Designing a nanobody against a RelE/ParE family toxin

The target is a RelE/ParE family toxin from a type II toxin-antitoxin system of an Actinomycetota bacterium, possibly just one domain of the protein. Its site combines an N-terminal strand with helical surfaces bearing hydrophobic and acidic side chains. All structures and binding outcomes here are computed predictions, not laboratory measurements.

Target sequence: MKVLQTPTFERKYKKLNRNELSLLNEAIDAVIDNPQIGELKRGDLGDIRVYKARTGRREVLLAYLSAGNSLKLLDFGSHENFYRGLKRRLR

Starting nanobody: QVQLQESGGGLVQAGGSLRLSCAASGSDVTIRIMGWYRQAPGKEREFVATIKRRGNTEYADSVKGRFTISRDNAKNTVYLQMNSLKPEDTAVYYCAVEALDFSLSDILYEYWGQGTQVTVSS

Folding the sequences together gives this model.
């Protein structure tokens, strides 16, 4: 399996603190183990999947593409601003 | 990049015990799966055991009940407790990890140690 990332994902990943990183890494693990786990977001977002990981009151949304034997990690973030930012970058 | 440091191999009598250790280090990496493989002279490398970050384990049938894999996530270190050793367990034991290495274009990558010799005498 190939796992790729966008420049947006790479830049944001580097800025995470330890707790944020831990939760994101759990989300990435879950998606690698089961690429179909994320909710498919048809329409405005094309064939992008979004997986929500949660620990206590923290959550992270992970946007990715799954095709064949590859994943592309697109973006991540908190619930309220995430979709707005994702739509803007993908248009 | 991940660097692996193995230790704990050696010579032991049949019925004895050994504990292997392998510490993983690297910047911009997250270790998903840690494991042990072995290769005896003239044989193909074979799976021994793996352990996921959450603690899920898998064992080859030939070692089940005798070997125990464990990991310390804070140290990124994997251990293999080998009990009731047999001459058939004689091999070079390799540590291997599957990691997310964010310095690579394909960030899912497998890293291997150089191996440590385990010799079980009769």
């Amino acid at each position: 399996m190939k796992v790729l990332q966008t420049p947006t994902f790479e830049r944001k990943y580097k800025k995470l603190n330890r707790n944020e990183l831990s939760l994101l890494n759990e989300a990435i693990d879950a998606v690698i183990d089961n690429p179909q786990i994320g909710e498919l977001k048809r329409g405005d977002l094309g064939d992008i999947r979004v997986y929500k990981a949660r620990t206590g009151r923290r959550e992270v949304l992970l946007a990715y593409l799954s095709a064949g034997n590859s994943l592309k990690l697109l973006d991540f973030g908190s619930h309220e601003n995430f979709y707005r930012g994702l739509k803007r970058r993908l248009r | 990049q991940v660097q692996l440091q193995e230790s704990g191999g050696g010579l032991v009598q049949a019925g004895g015990s050994l504990r292997l250790s392998c510490a993983a280090s690297g910047s911009d990496v997250t270790i998903r799966i840690m494991g042990w493989y072995r290769q005896a002279p003239g044989k193909e490398r074979e799976f021994v055991a793996t352990i996921k970050r959450r603690g899920n384990t898998e064992y080859a049938d030939s070692v089940k009940g005798r070997f125990t894999i464990s990991r310390d996530n804070a140290k990124n270190t994997v251990y293999l407790q080998m009990n009731s050793l047999k001459p058939e367990d004689t091999a070079v034991y390799y540590c291997a990890v599957e990691a997310l290495d964010f310095s690579l274009s394909d960030i899912l990558y497998e890293y291997w140690g150089q191996g440590t010799q385990v010799t079980v005498s009769s």

Numbering runs sequentially along each chain, not by an antibody scheme. Every replacement is in the nanobody, and each mutant is made from and compared with the working design, the best so far.

What does R32K do in CDR1? R32 forms salt bridges with target D29 and D33 and rests against target I32. The mutant is predicted to bind far more weakly, with no reliable pose. Lysine keeps the charge, so arginine's broad, forked tip probably matters for engaging both acids.

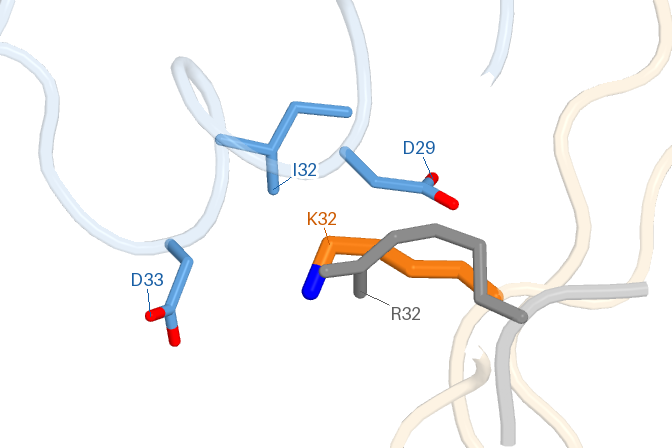
R32K near target D29, I32 and D33, with the old side chain gray, the new one orange and target residues blue. Each close-up shows one of several predicted models, with close polar atoms joined by dashes; a bond that most other predictions lack is treated as absent in the text.

What about R32Y with D106N? Besides R32's contacts, this involves CDR3's D106, which touches target K2 and hydrogen-bonds to the target's V3 backbone. Predicted binding is much weaker, and the model finds no convincing arrangement. Tyrosine cannot form salt bridges, a likely cost, though either replacement could contribute.

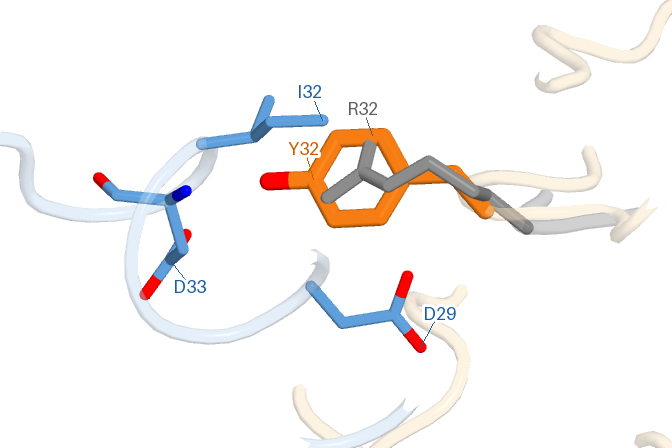
R32Y beside target D29, I32 and D33.

How do F102I and L108V fare in CDR3? F102 lies against target F9, Y13 and I28, its backbone hydrogen-bonding to target Q5, while L108 touches target V3. The predicted effect is negative, and the pose is uncertain. Smaller side chains may cover these hydrophobic surfaces less well.

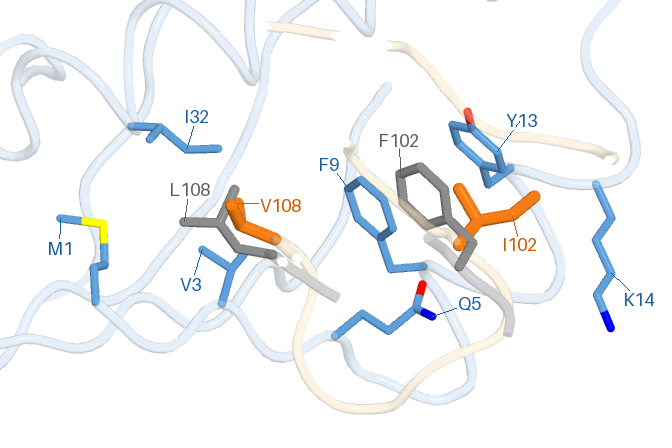
F102I and L108V overlaid on the earlier design's pose, near target V3, Q5, F9 and Y13.

What happens with I107Y in CDR3? I107 pairs backbone to backbone with target V3 and contacts the target's V3 and Q5 through its side chain. This is a much poorer predicted binder, without a trustworthy pose. A bulky ring may crowd the pairing.

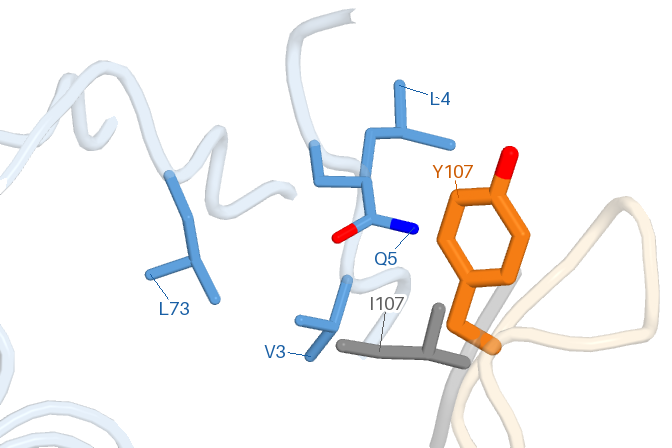
I107Y with target V3, L4, Q5 and L73.

And K52W together with F102W? K52, in CDR2, only grazes target D33, while F102 meets target F9, Y13 and I28. Predicted binding is about the same. W52 still grazes the same acid, and W102 lies against target Q5, F9 and Y13, giving up target I28 and the backbone hydrogen bond. Nanobody R32 gains a hydrogen bond and T30 loses one. Another aromatic ring seems acceptable at 102, though the replacements could offset each other.

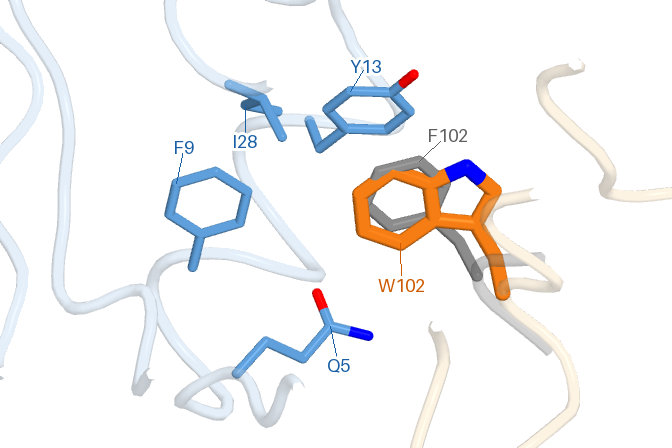
F102W among target Q5, F9, Y13 and I28.

What does I107V change? It removes one carbon from the side chain lying against target V3 and Q5. The mutant is predicted to bind better and becomes the working design. V107 keeps those contacts and the backbone pairing. Nanobody S105 gains a backbone bond with target Q5 and F102 reaches target L73, while T30 and D106 each lose a contact. The loop may settle differently along the strand.

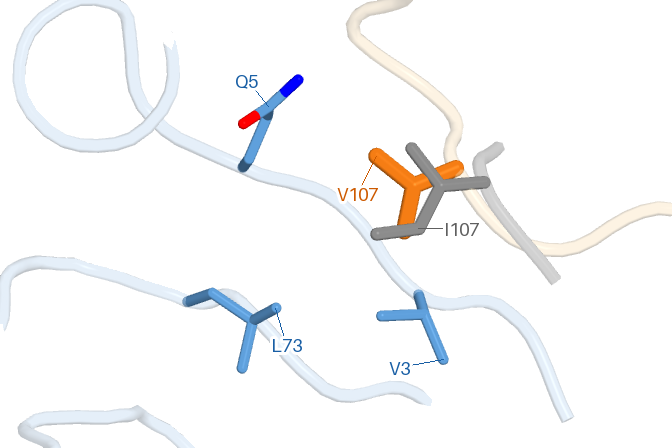
I107V beside target V3, Q5 and L73.

Does S103T make a difference? S103, in CDR3, only brushes target Q5 and E10. The predicted effect is neutral. Threonine stays just as peripheral, which probably explains the tolerance, although nanobody T30 loses its hydrogen bond to target N25.

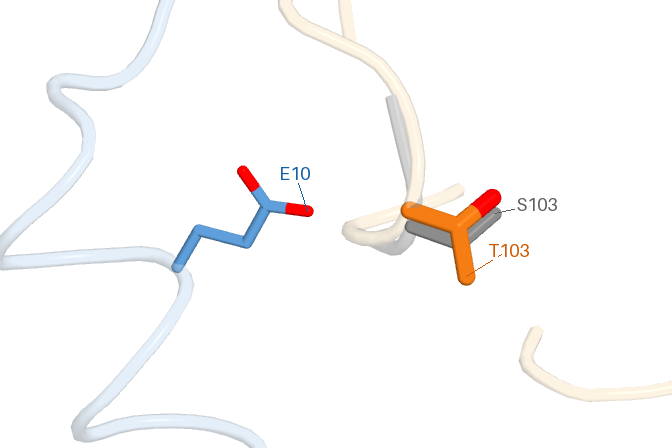
S103T near target E10.

What follows from R32I? R32 now rests on target D29 and I32 while bridging target D29 and D33. The mutant is predicted to bind far worse and cannot be placed with confidence. A short hydrophobic side chain offers the acids nothing, and the lysine result suggests a need for arginine specifically.

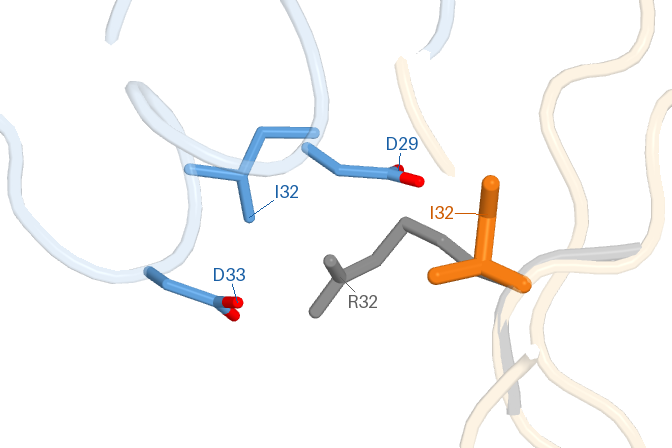
R32I overlaid on the earlier design's pose, by target D29, I32 and D33.

How does K52N turn out? In the current working design, K52 forms a salt bridge with target D33. Predicted binding is weaker, with no dependable pose. Losing the bridge is a plausible cause, but tryptophan was tolerated in a pair when this contact was marginal, so the charge may matter only in some settings.

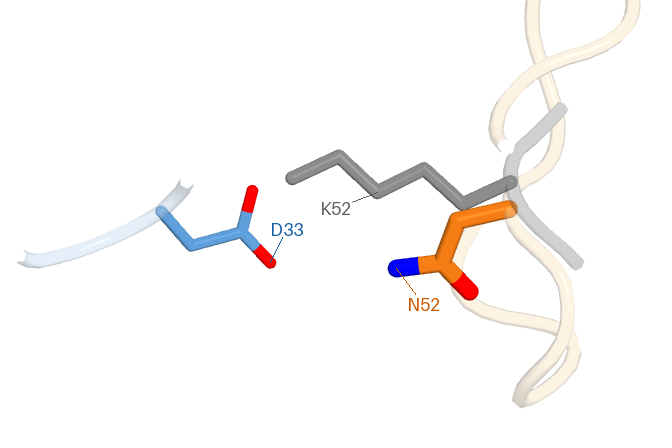
K52N near target D33.

What comes of L104G in CDR3? L104 hydrogen-bonds to target Q5 through its backbone. The mutant is predicted to bind more tightly and is carried forward. Glycine keeps that bond. Nanobody F102 gains contact with target Q5 and leaves target L73, and D106 loses contact with target L4. Glycine's flexibility may ease the loop's turn, though the contacts do not establish this.

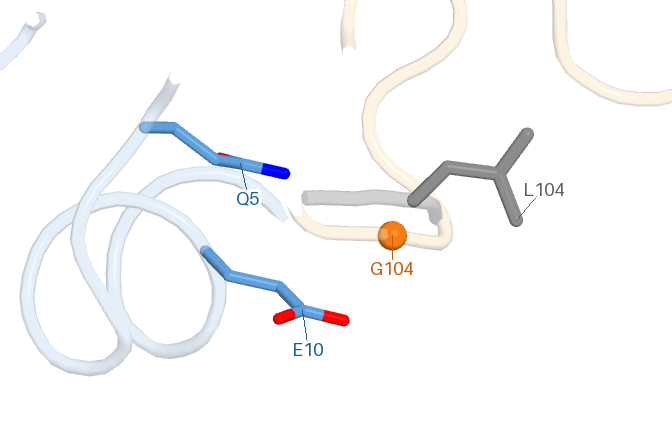
L104G with target Q5 and E10.

How does F102I do alongside S105L? F102 touches target Q5, F9, Y13 and I28, and S105 pairs with the target's Q5 backbone. The predicted effect is strongly negative, leaving the pose unresolved. Losing the ring may hurt, as may leucine's bulk at 105, and the two cannot be separated.

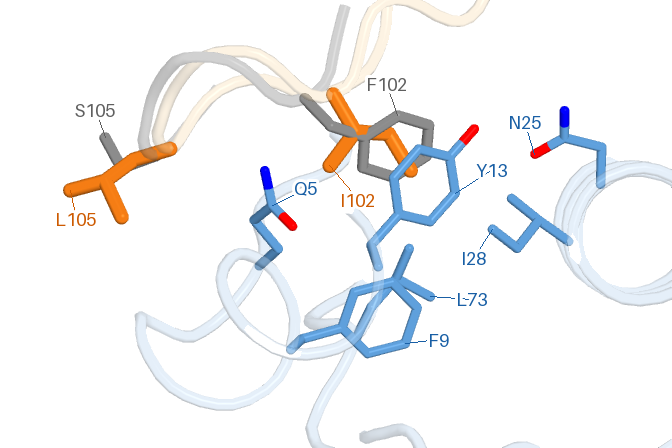
F102I and S105L near target Q5, F9, Y13 and I28.

What about F102M with S105D? These alter the same ring on target F9, Y13 and I28 and the same serine bonded to target Q5. The mutant is a poorer predicted binder. Both backbone bonds survive, but M102 lies against only target F9 and Y13. New contacts from nanobody L100 and D106 apparently do not compensate. Either the missing ring or the added charge could be responsible.

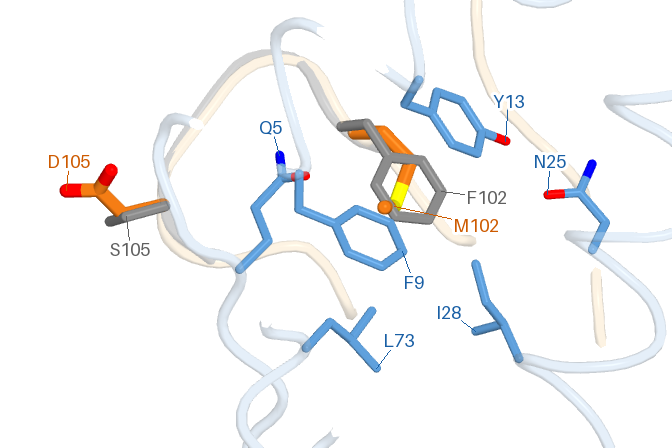
F102M and S105D near target Q5, F9, Y13 and I28.

What do T30R and L108R do together? T30, in CDR1, hydrogen-bonds to target N25, and L108 rests on target V3. Predicted binding is stronger, and both replacements enter the working design. R30 lies against target N25 and forms a salt bridge with target D29, which nanobody R53 stops bridging. R108 keeps the contact with target V3, and L100 gains one with target I32. Arginine plausibly suits both places, offering a charged tip and a nonpolar stem, but neither replacement can take sole credit.

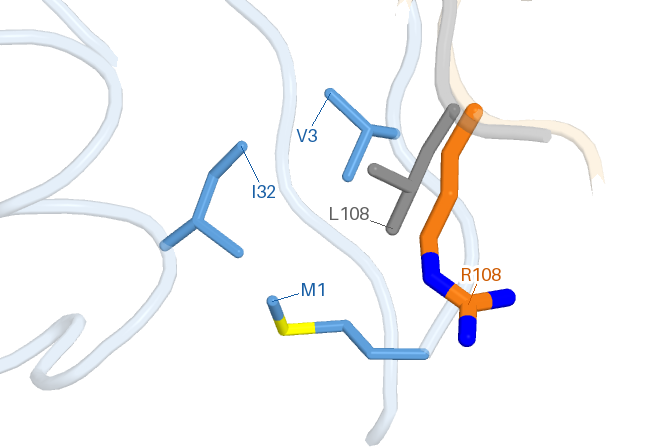
L108R beside target M1, V3 and I32.

Does S105N matter? S105 pairs its backbone with that of target Q5. Predicted binding is essentially unchanged. Asparagine keeps the bond, suggesting that another small, neutral polar residue serves equally well.

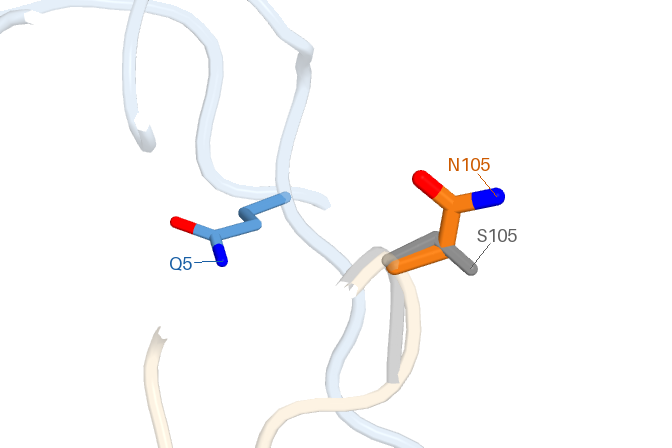
S105N next to target Q5.

What does F102L do by itself? F102 spans target Q5, F9, Y13 and I28. The mutant is predicted to bind more weakly. Leucine keeps the backbone bond and every contact but target I28. The tryptophan mutant also lost that contact without a net predicted cost, so the likelier explanation is the missing aromatic face against target F9 and Y13.

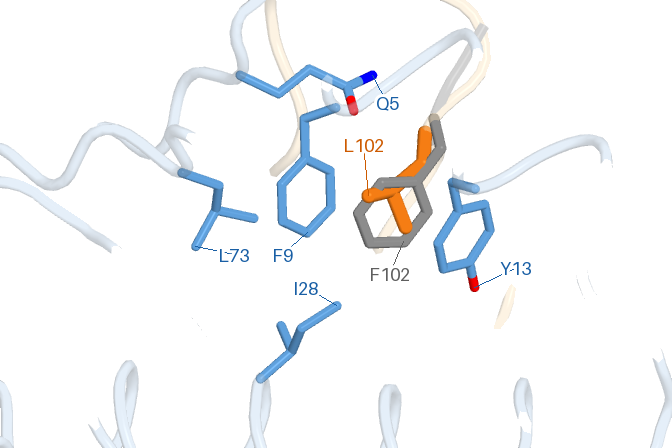
F102L among target Q5, F9, Y13, I28 and L73.

How does R30K compare? R30 touches target N25 and forms a salt bridge with target D29. The mutant is predicted to bind worse. Lysine keeps the first contact but loses the bridge, probably because arginine's longer reach is needed.

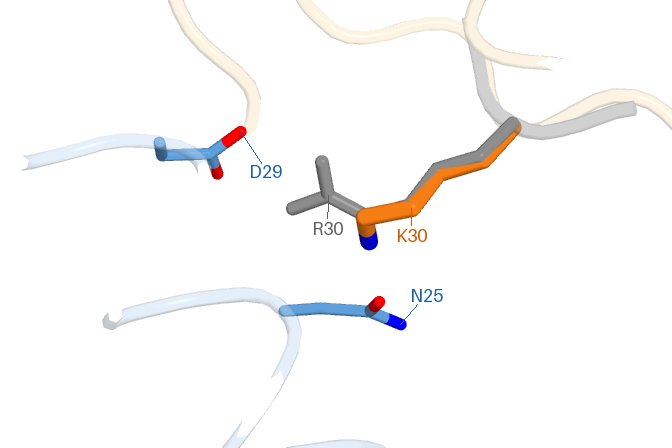
R30K near target N25 and D29.

What happens with V107I? V107 pairs with the target's V3 backbone and now touches target V3, L4 and Q5. Predicted binding barely moves, so valine stays. Isoleucine keeps the pairing but loses target L4, and nanobody F102 loses its side-chain contact with target Q5. Valine's earlier advantage seems to depend on the surrounding sequence.

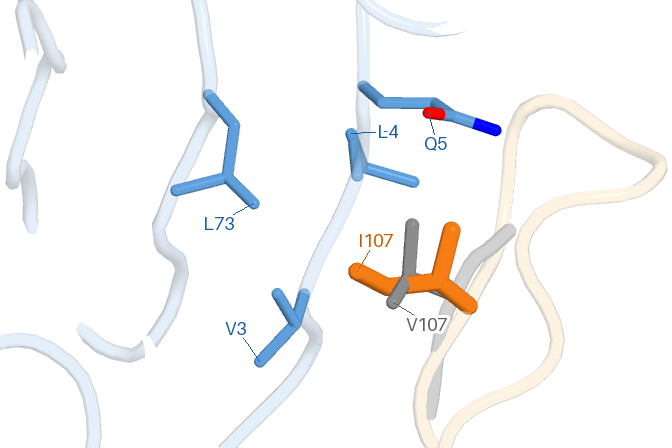
V107I with target V3, L4, Q5 and L73.

The best design overall carries T30R, L104G, I107V and L108R. It is predicted to bind far better than the starting nanobody, with a confidently modelled interface.

Final nanobody: QVQLQESGGGLVQAGGSLRLSCAASGSDVRIRIMGWYRQAPGKEREFVATIKRRGNTEYADSVKGRFTISRDNAKNTVYLQMNSLKPEDTAVYYCAVEALDFSGSDVRYEYWGQGTQVTVSS

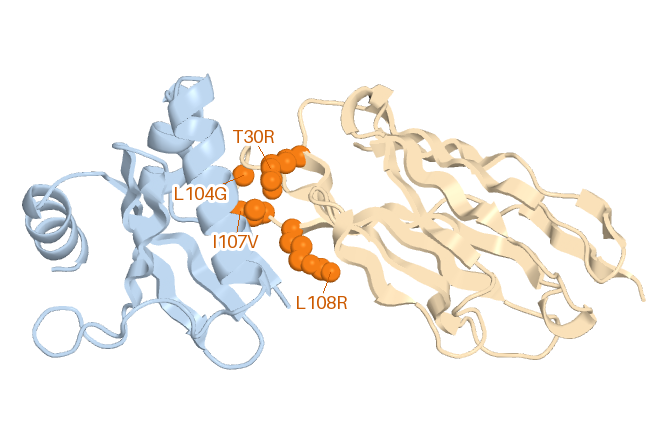
The final complex, with the target pale blue, the nanobody pale orange and side chains that differ from the start as orange spheres.

What does this target want from a binder? At the acidic helix, the predictions favor arginine at nanobody 30 and 32, facing target D29 and D33, with K52 also bridging target D33. Nanobody R54 pairs with target E26 in the final model, though it was never varied. Against target F9 and Y13, they favor an aromatic residue at nanobody 102.

Along the target's V3 to Q5 strand, they favor preserved backbone bonds, with glycine at nanobody 104, serine or asparagine at 105, and valine or isoleucine at 107. Arginine at 108 fits, though it was tested only in a pair. The predictions argue against replacing R32, using lysine at 30 or asparagine at 52, giving up the ring at 102, and putting a bulky ring at 107.